The target is the chi subunit of DNA polymerase III from Bartonella.

Target sequence: MVDILFYHLTQSTPENVLPVLVERALNNFDRVTIQCINEERRDAMDKHLWVYADGAFIGHGTECDEYPDLQPVFLTTGNENPNNSTIRFLIEGAVCSDIHSYQRLVVMFDSRDETQLNTARAQWKNYKAQNHNVTYWQQTEDRSWKKKA

Starting binder sequence: SEQERELRRAKRAARALERKARAHGNPYPDLGDQLIAAIDRNADDLDEARRIVAVASAFVSDAIARGVDLRRVLTFDTASGELEVPPGLRRR

Predicted starting complex, target first:
Amino acid sequence: MVDILFYHLTQSTPENVLPVLVERALNNFDRVTIQCINEERRDAMDKHLWVYADGAFIGHGTECDEYPDLQPVFLTTGNENPNNSTIRFLIEGAVCSDIHSYQRLVVMFDSRDETQLNTARAQWKNYKAQNHNVTYWQQTEDRSWKKKA
Amino acid sequence: SEQERELRRAKRAARALERKARAHGNPYPDLGDQLIAAIDRNADDLDEARRIVAVASAFVSDAIARGVDLRRVLTFDTASGELEVPPGLRRR
């Protein structure tokens, strides 16, 4: 049984939300993997984590960097887990084929994108059918989060 | 320029790594200065500047997670000032 959290974006982009959620995750899980849908989005998020706030830095790397097993945050397009994370973020419609080794899975999707919405609905149905512990958060107009299920 | 902007980001990251180590009880007082000096010696090579930060970040995080003294696993060559890592910690 895996704890699976759906984050329904309505007002923000992954770039706006991920740094805060990843910092929280690092405090609780030590290591994080972020799965992106393609290399363009992986590289954009990699660049964003370099620059997202003055005075803040989240250590991170991709499959193109050295020491992937030591990275606190690992960004990828595939299903690998070289830093042995127990929390994995799936963003923008990314799907992970084997989730059983994780304590927590975070599915972040933008309902303004119909493909992301449909993918998230399918994931929700599938994970509930497998008796995983599924929680659903929807972004409010003031960019906070409200539990819907 | 873009190169100047990227070098400033690397130096900002170097300072943040020193602060992170200190905040987690693993102080390395001159880490930021040593990383910045290494970045400056490689100012014409943005890939190397990024590598220096990425490698340092990986070892800072690993040392904090394992509870080992960061000064024993992340060192700088006395003569060249170049970043060194223990041979047994290299990964493919």

All structures and binding changes described here are the predictions of a computational model, and none was observed in an experiment.

The first mutant carried R19I. Arg19, in the binder's first helix, had made a hydrogen bond to the backbone of the target's Gly55. The mutant's predicted interface was worse than that of the reference, meaning the best design so far, which here was the starting binder. The model could no longer place the binder with confidence. Isoleucine has no side-chain hydrogen-bond donor, so the swap probably removed a useful link to the target's loop.

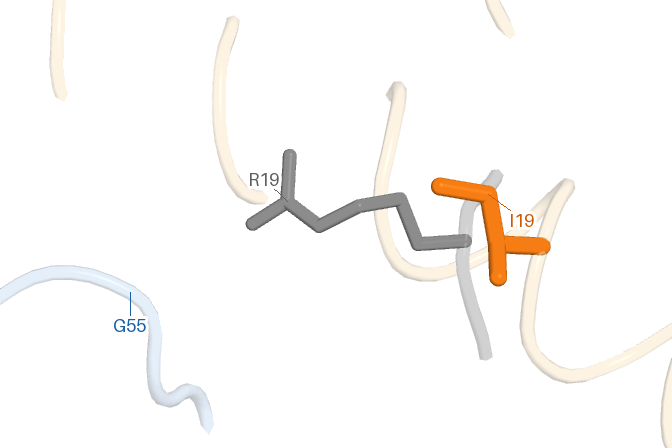
R19I is shown beside Gly55, with the old side chain in gray, the new one in orange and the target in blue. Throughout, dashed lines are the polar contacts of just the one model drawn; the text goes by what most predictions agree on, which may be fewer bonds.

Next came V55A in the binder's third helix, where Val55 rested against the target's Tyr67. The predicted effect was weaker binding, and the reference was kept. No dependable binding pose emerged. Trimming valine to alanine removes two methyl groups, which this design may have needed against the aromatic ring, but without a pose that remained a guess.

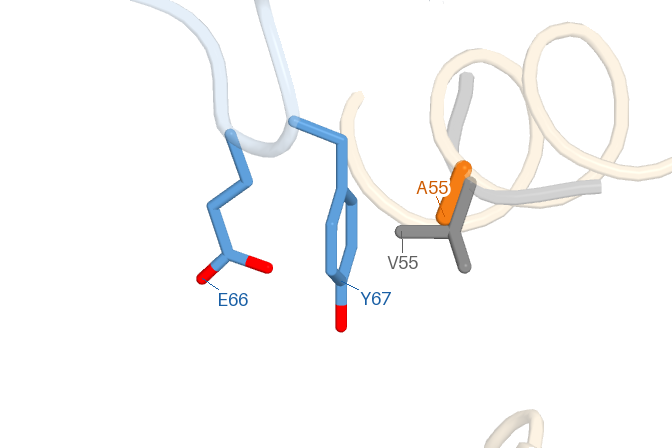
V55A is shown with the target's Glu66 and Tyr67.

One turn along that helix, A58L replaced an alanine that lay against the target's Leu70. In silico, the swap was expected to lower affinity sharply, and it was dropped. The binder's placement again became uncertain. An alanine already in contact often marks a close approach between two proteins, and leucine probably needed more room than was available.

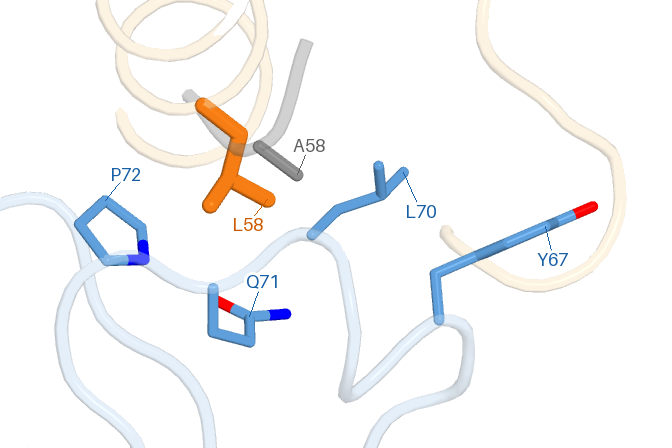
A58L is shown among the target's Tyr67, Leu70, Gln71 and Pro72.

A38M/V85I paired two swaps. The binder's Ala38, in the second helix, had no stable contact with the target, while its Val85, in a loop, just grazed the target's Tyr67. The modelled interface was about as good as that of the reference, and neither swap was kept. Met38 made no lasting contact either, whereas Ile85 settled against Tyr67. The extra contact brought the pair no evident gain, perhaps because it lay at the edge of the interface.

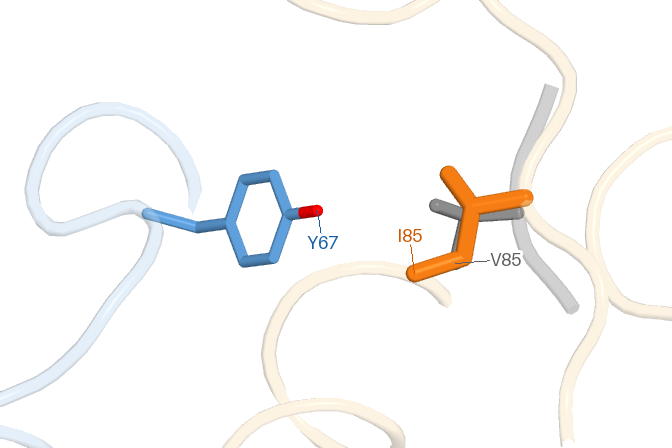
V85I is shown next to the target's Tyr67.

R12E/V55H altered the binder's Arg12, which brushed the target's Asp54 from the first helix, and its Val55, the neighbor of the target's Tyr67. The predicted effect was much weaker binding, so the reference stood. The model found no convincing arrangement of the complex. Glutamate could have been repelled by Asp54, and the larger, more polar histidine could have fitted poorly beside Tyr67, but the two effects could not be separated.

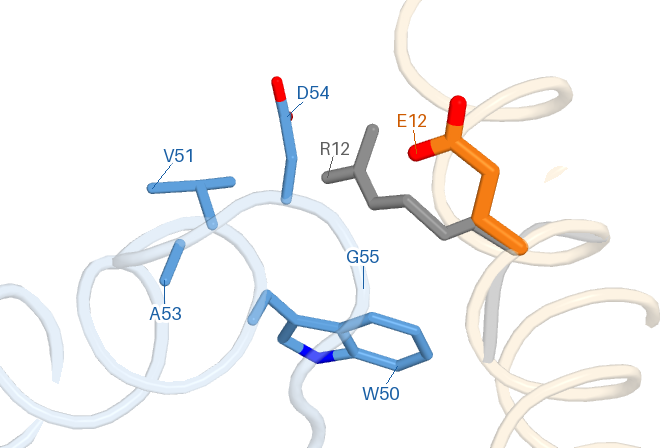
R12E is shown near the target's Trp50, Val51 and Asp54, with the mutant laid onto the earlier design's pose.

R50K exchanged one positive side chain for another in the binder's third helix, where Arg50 leaned on the target's Trp50. In silico, the predicted affinity was essentially unaltered, and the swap was not adopted. Lys50 lay against the same tryptophan. Both residues offer an aromatic ring a long aliphatic stem and a positive tip, which may be why they were interchangeable.

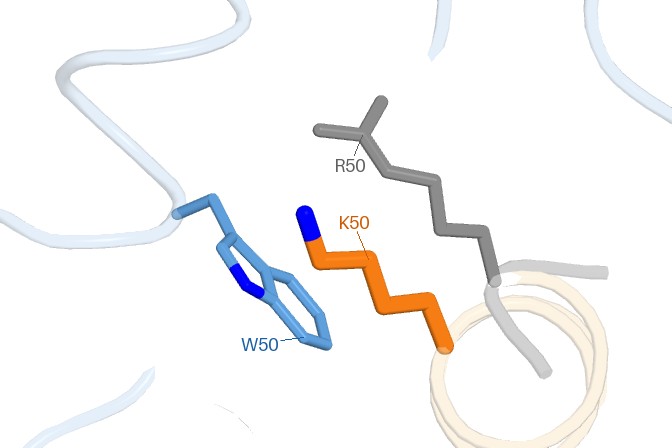
R50K is shown against the target's Trp50.

A58W/R90F introduced two aromatic residues. The binder's Ala58 had touched the target's Leu70, and its Arg90, in the terminal loop, had only skimmed the target's Tyr67. The computed interface was far worse than that of the reference, and both swaps were discarded. No reliable pose was obtained. Crowding by tryptophan would agree with the leucine result at position 58, although Phe90 may have contributed too.

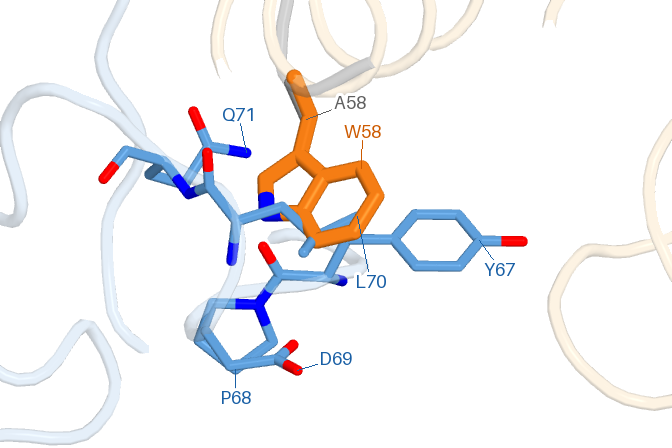
A58W is shown near the target's Tyr67, Leu70 and Gln71, with the mutant superimposed on the earlier design's pose.

K20R/A65L changed both of the binder's contacting helices. Lys20, in the first, had no consistent partner, and Ala65, in the third, made only slight contact with the target's Arg31. The predicted effect was much stronger binding, and this mutant became the reference.

Arg20 formed a salt bridge with the target's Glu23, while Leu65 nestled against the target's Phe29 and Arg31. Elsewhere, the binder's Ala16 met the target's Ala56 and Phe57, and its His24 met Phe29, although its Ser57 lost contact with Phe57. A new charge pair and added hydrophobic burial plausibly extended the interface, but neither swap was tested alone, so the credit belonged to the pair.

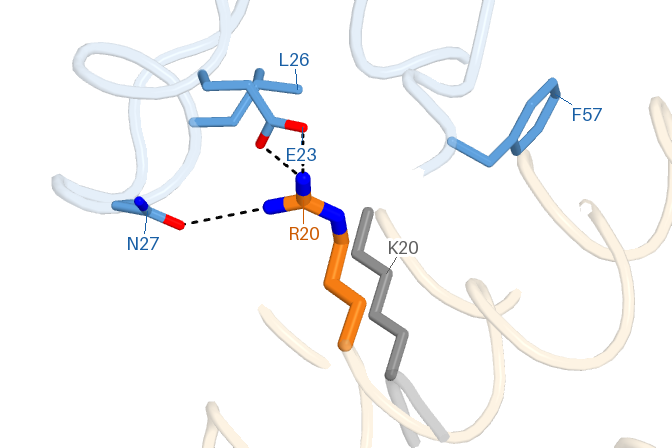
K20R is shown with the target's Glu23, Leu26, Asn27 and Phe57.

V55A was then made in this new background, where the binder's Val55 touched both Glu66 and Tyr67 of the target. In silico, the swap was expected to raise affinity, and it joined the reference. Ala55 retained only the Tyr67 contact. The target's Arg31 also changed partners, gaining a hydrogen bond from the binder's Ser61 and losing a salt bridge with its Asp62. The smaller residue may have let the helix settle differently, though the contacts did not clearly explain the gain. The same swap had been unfavorable in the starting binder, so its effect depended on the surrounding sequence.

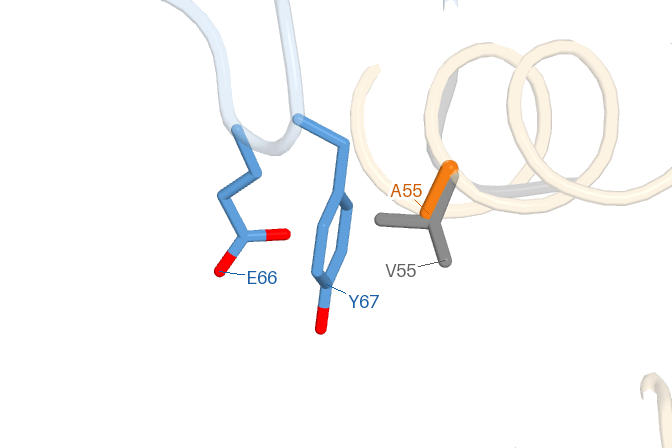
V55A is shown beside the target's Glu66 and Tyr67.

R19K kept the positive charge of the binder's Arg19, the residue hydrogen-bonded to the backbone of the target's Gly55. The predicted interface was far worse than that of the reference, and arginine stayed. Lys19 held no stable contact, and several other interactions disappeared, including a salt bridge from the binder's Arg9 to the target's Asp54. Taken with the isoleucine result, this suggested that the position needed the reach and hydrogen-bonding geometry of arginine, which charge alone could not replace.

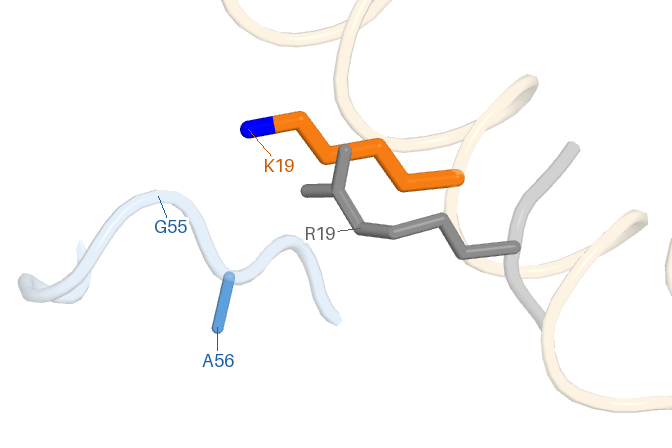
R19K is shown near the target's Gly55 and Ala56.

R12K/R50H replaced two binder arginines. Arg12 by now lay against the target's Asp54 and formed a salt bridge with it, and Arg50 still rested on the target's Trp50. The expected effect was weaker binding, so neither swap was retained. Lys12 preserved the salt bridge without the close packing, and His50 still touched Trp50. The binder's Arg9 lost its bridge to Asp54, and its Ser61 lost the hydrogen bond to the target's Arg31. These losses may explain the decline, but could not be assigned to either swap.

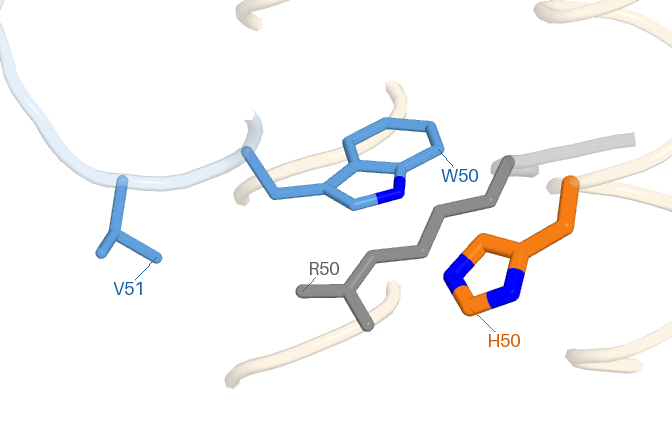
R50H is shown with the target's Trp50 and Val51.

A54R lengthened a side chain in the binder's third helix, where Ala54 had contributed a hydrogen bond from its backbone to the target's Gln71. In silico, the predicted affinity rose, and the mutant became the reference.

Arg54 kept that bond and reached several more target residues. It formed salt bridges with Asp46 and Asp65, lay against Trp50 and Asp65, and hydrogen-bonded to the backbone of His60. The binder's Arg12 also gained a bond to the backbone of the target's Asp54, while its Val85 lost contact with Tyr67. Arginine probably suited this site because its stem could run along the tryptophan while its charged end engaged the acidic groups.

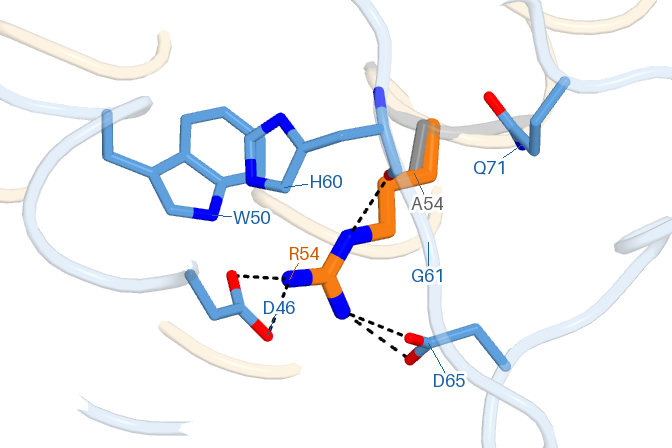
A54R is shown among the target's Asp46, Trp50, His60, Asp65 and Gln71.

A16R/Q34G changed the binder's Ala16, which sat against the target's Ala56 and Phe57 from the first helix, and its Gln34, a second-helix residue with no regular target contact. The modelled interface was far worse than that of the reference, and the pair was set aside. Arg16 touched Phe57 and formed a salt bridge with the target's Glu23, while Gly34 made no steady contact. However, the binder's Arg20, His24 and Ser57 lost their respective hydrogen bonds to the target's Phe57, Leu26 and Gln71. Arginine may have disturbed a close fit, and glycine may have loosened its helix.

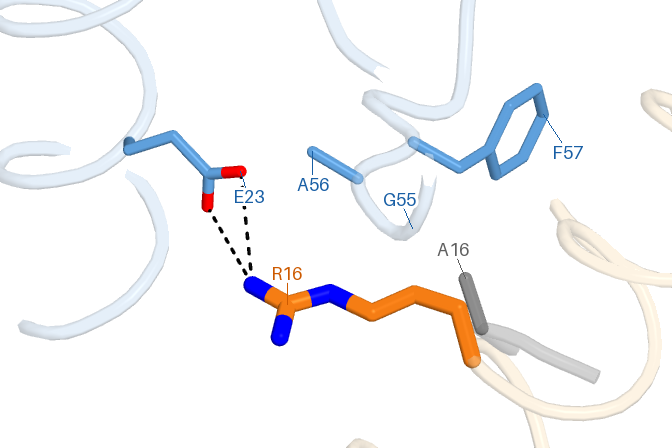
A16R is shown with the target's Glu23, Gly55, Ala56 and Phe57.

A16R was also tested alone, again replacing the binder alanine beside the target's Ala56 and Phe57. The computed effect was weaker binding, though less severely so than with the pair, and alanine was kept. This time Arg16 lay along the target's Gly55, Ala56 and Phe57 and hydrogen-bonded to the backbone of Asp54, a bond that the binder's Arg12 lost. In both mutants, Arg16 seemed to gain contacts at its neighbors' expense. The milder outcome suggested that Q34G had added a cost of its own.

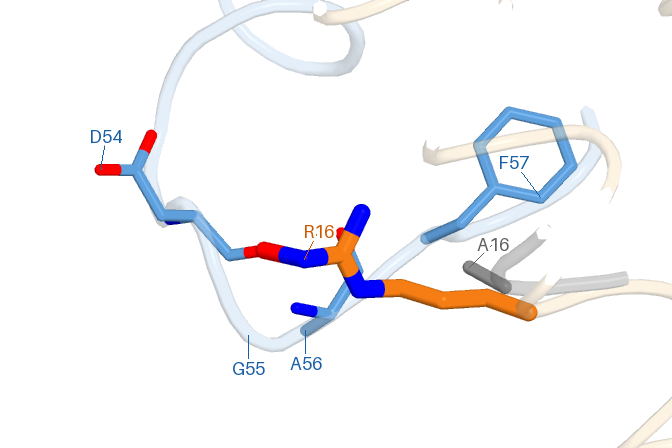
A16R is shown along the target's Asp54, Gly55, Ala56 and Phe57.

S57A removed the hydroxyl from the binder's Ser57, a third-helix residue hydrogen-bonded to the target's Gln71. In silico, the expected affinity hardly changed, and the reference remained. Ala57 made only glancing contact with the target's Phe57, Gly59 and Pro72. The binder's Asp62 regained its salt bridge with the target's Arg31, while its Arg12 and His24 lost hydrogen bonds to the target backbone. The serine's bond appeared dispensable, possibly because the restored charge pair compensated.

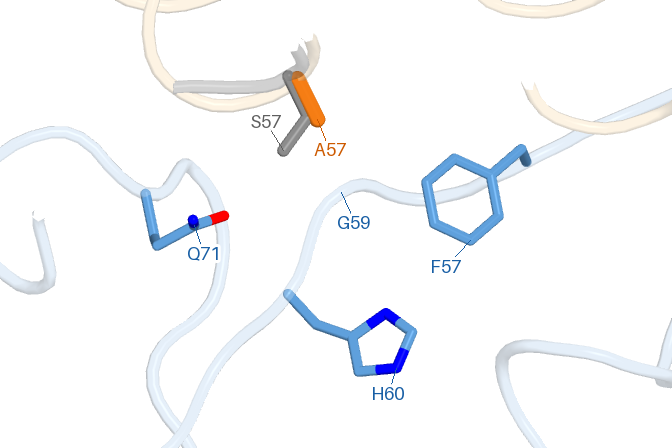
S57A is shown near the target's Phe57, Gly59, His60 and Gln71.

A55V returned valine to the binder position where Ala55 touched the target's Tyr67. The predicted interface was about equal to that of the reference, which kept its alanine. Val55 contacted both Glu66 and Tyr67, but the same bonds from the binder's Arg12 and His24 vanished, as did contact between its Ala58 and Tyr67. Alanine had thus been worse than, better than and level with valine in three backgrounds, so neither residue was a general preference.

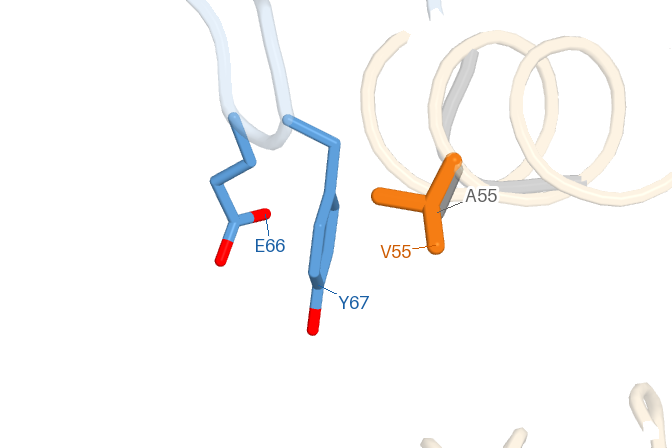
A55V is shown with the target's Glu66 and Tyr67.

The best design overall carried K20R/A54R/V55A/A65L. Its interface was predicted with confidence, and its computed binding was far better than that of the starting binder.

Final binder sequence: SEQERELRRAKRAARALERRARAHGNPYPDLGDQLIAAIDRNADDLDEARRIVRAASAFVSDAILRGVDLRRVLTFDTASGELEVPPGLRRR

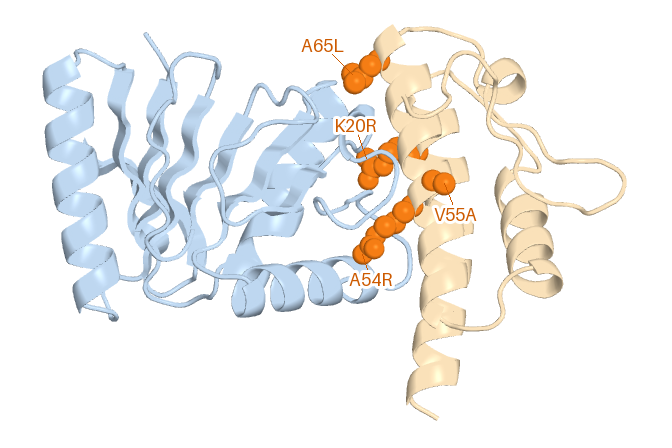
The final complex is shown with the target in pale blue, the binder in pale orange and the side chains that differ from the start as orange spheres.

For this target, the predictions favored two helices that combined close hydrophobic contact with well-placed arginines. In the binder's first helix, Ala13, Ala16 and Leu17 covered the target's Phe57, while Arg19 bonded to the backbone of Gly55 and Arg12 paired with Asp54. In the third helix, the binder's Val53 touched the target's Trp50 and Phe57, its Ala58 and Phe59 met Tyr67 and Leu70, and its Arg54 bridged Asp46 and Asp65. The binder's Arg20 and Leu65 were favored together, supplying a positive charge for the target's Glu23 and a hydrophobic side chain for Phe29 and Arg31.

The model tolerated arginine or lysine at binder position 50 and serine or alanine at 57, while the choice of alanine or valine at 55 depended on context. It disfavored replacing Arg19, even with lysine, putting bulky residues at 58 and putting arginine at 16. Mutants with a negative charge facing the target's Asp54 or a glycine in the binder's second helix also fared poorly in the predictions, although each of those swaps was tested only alongside another.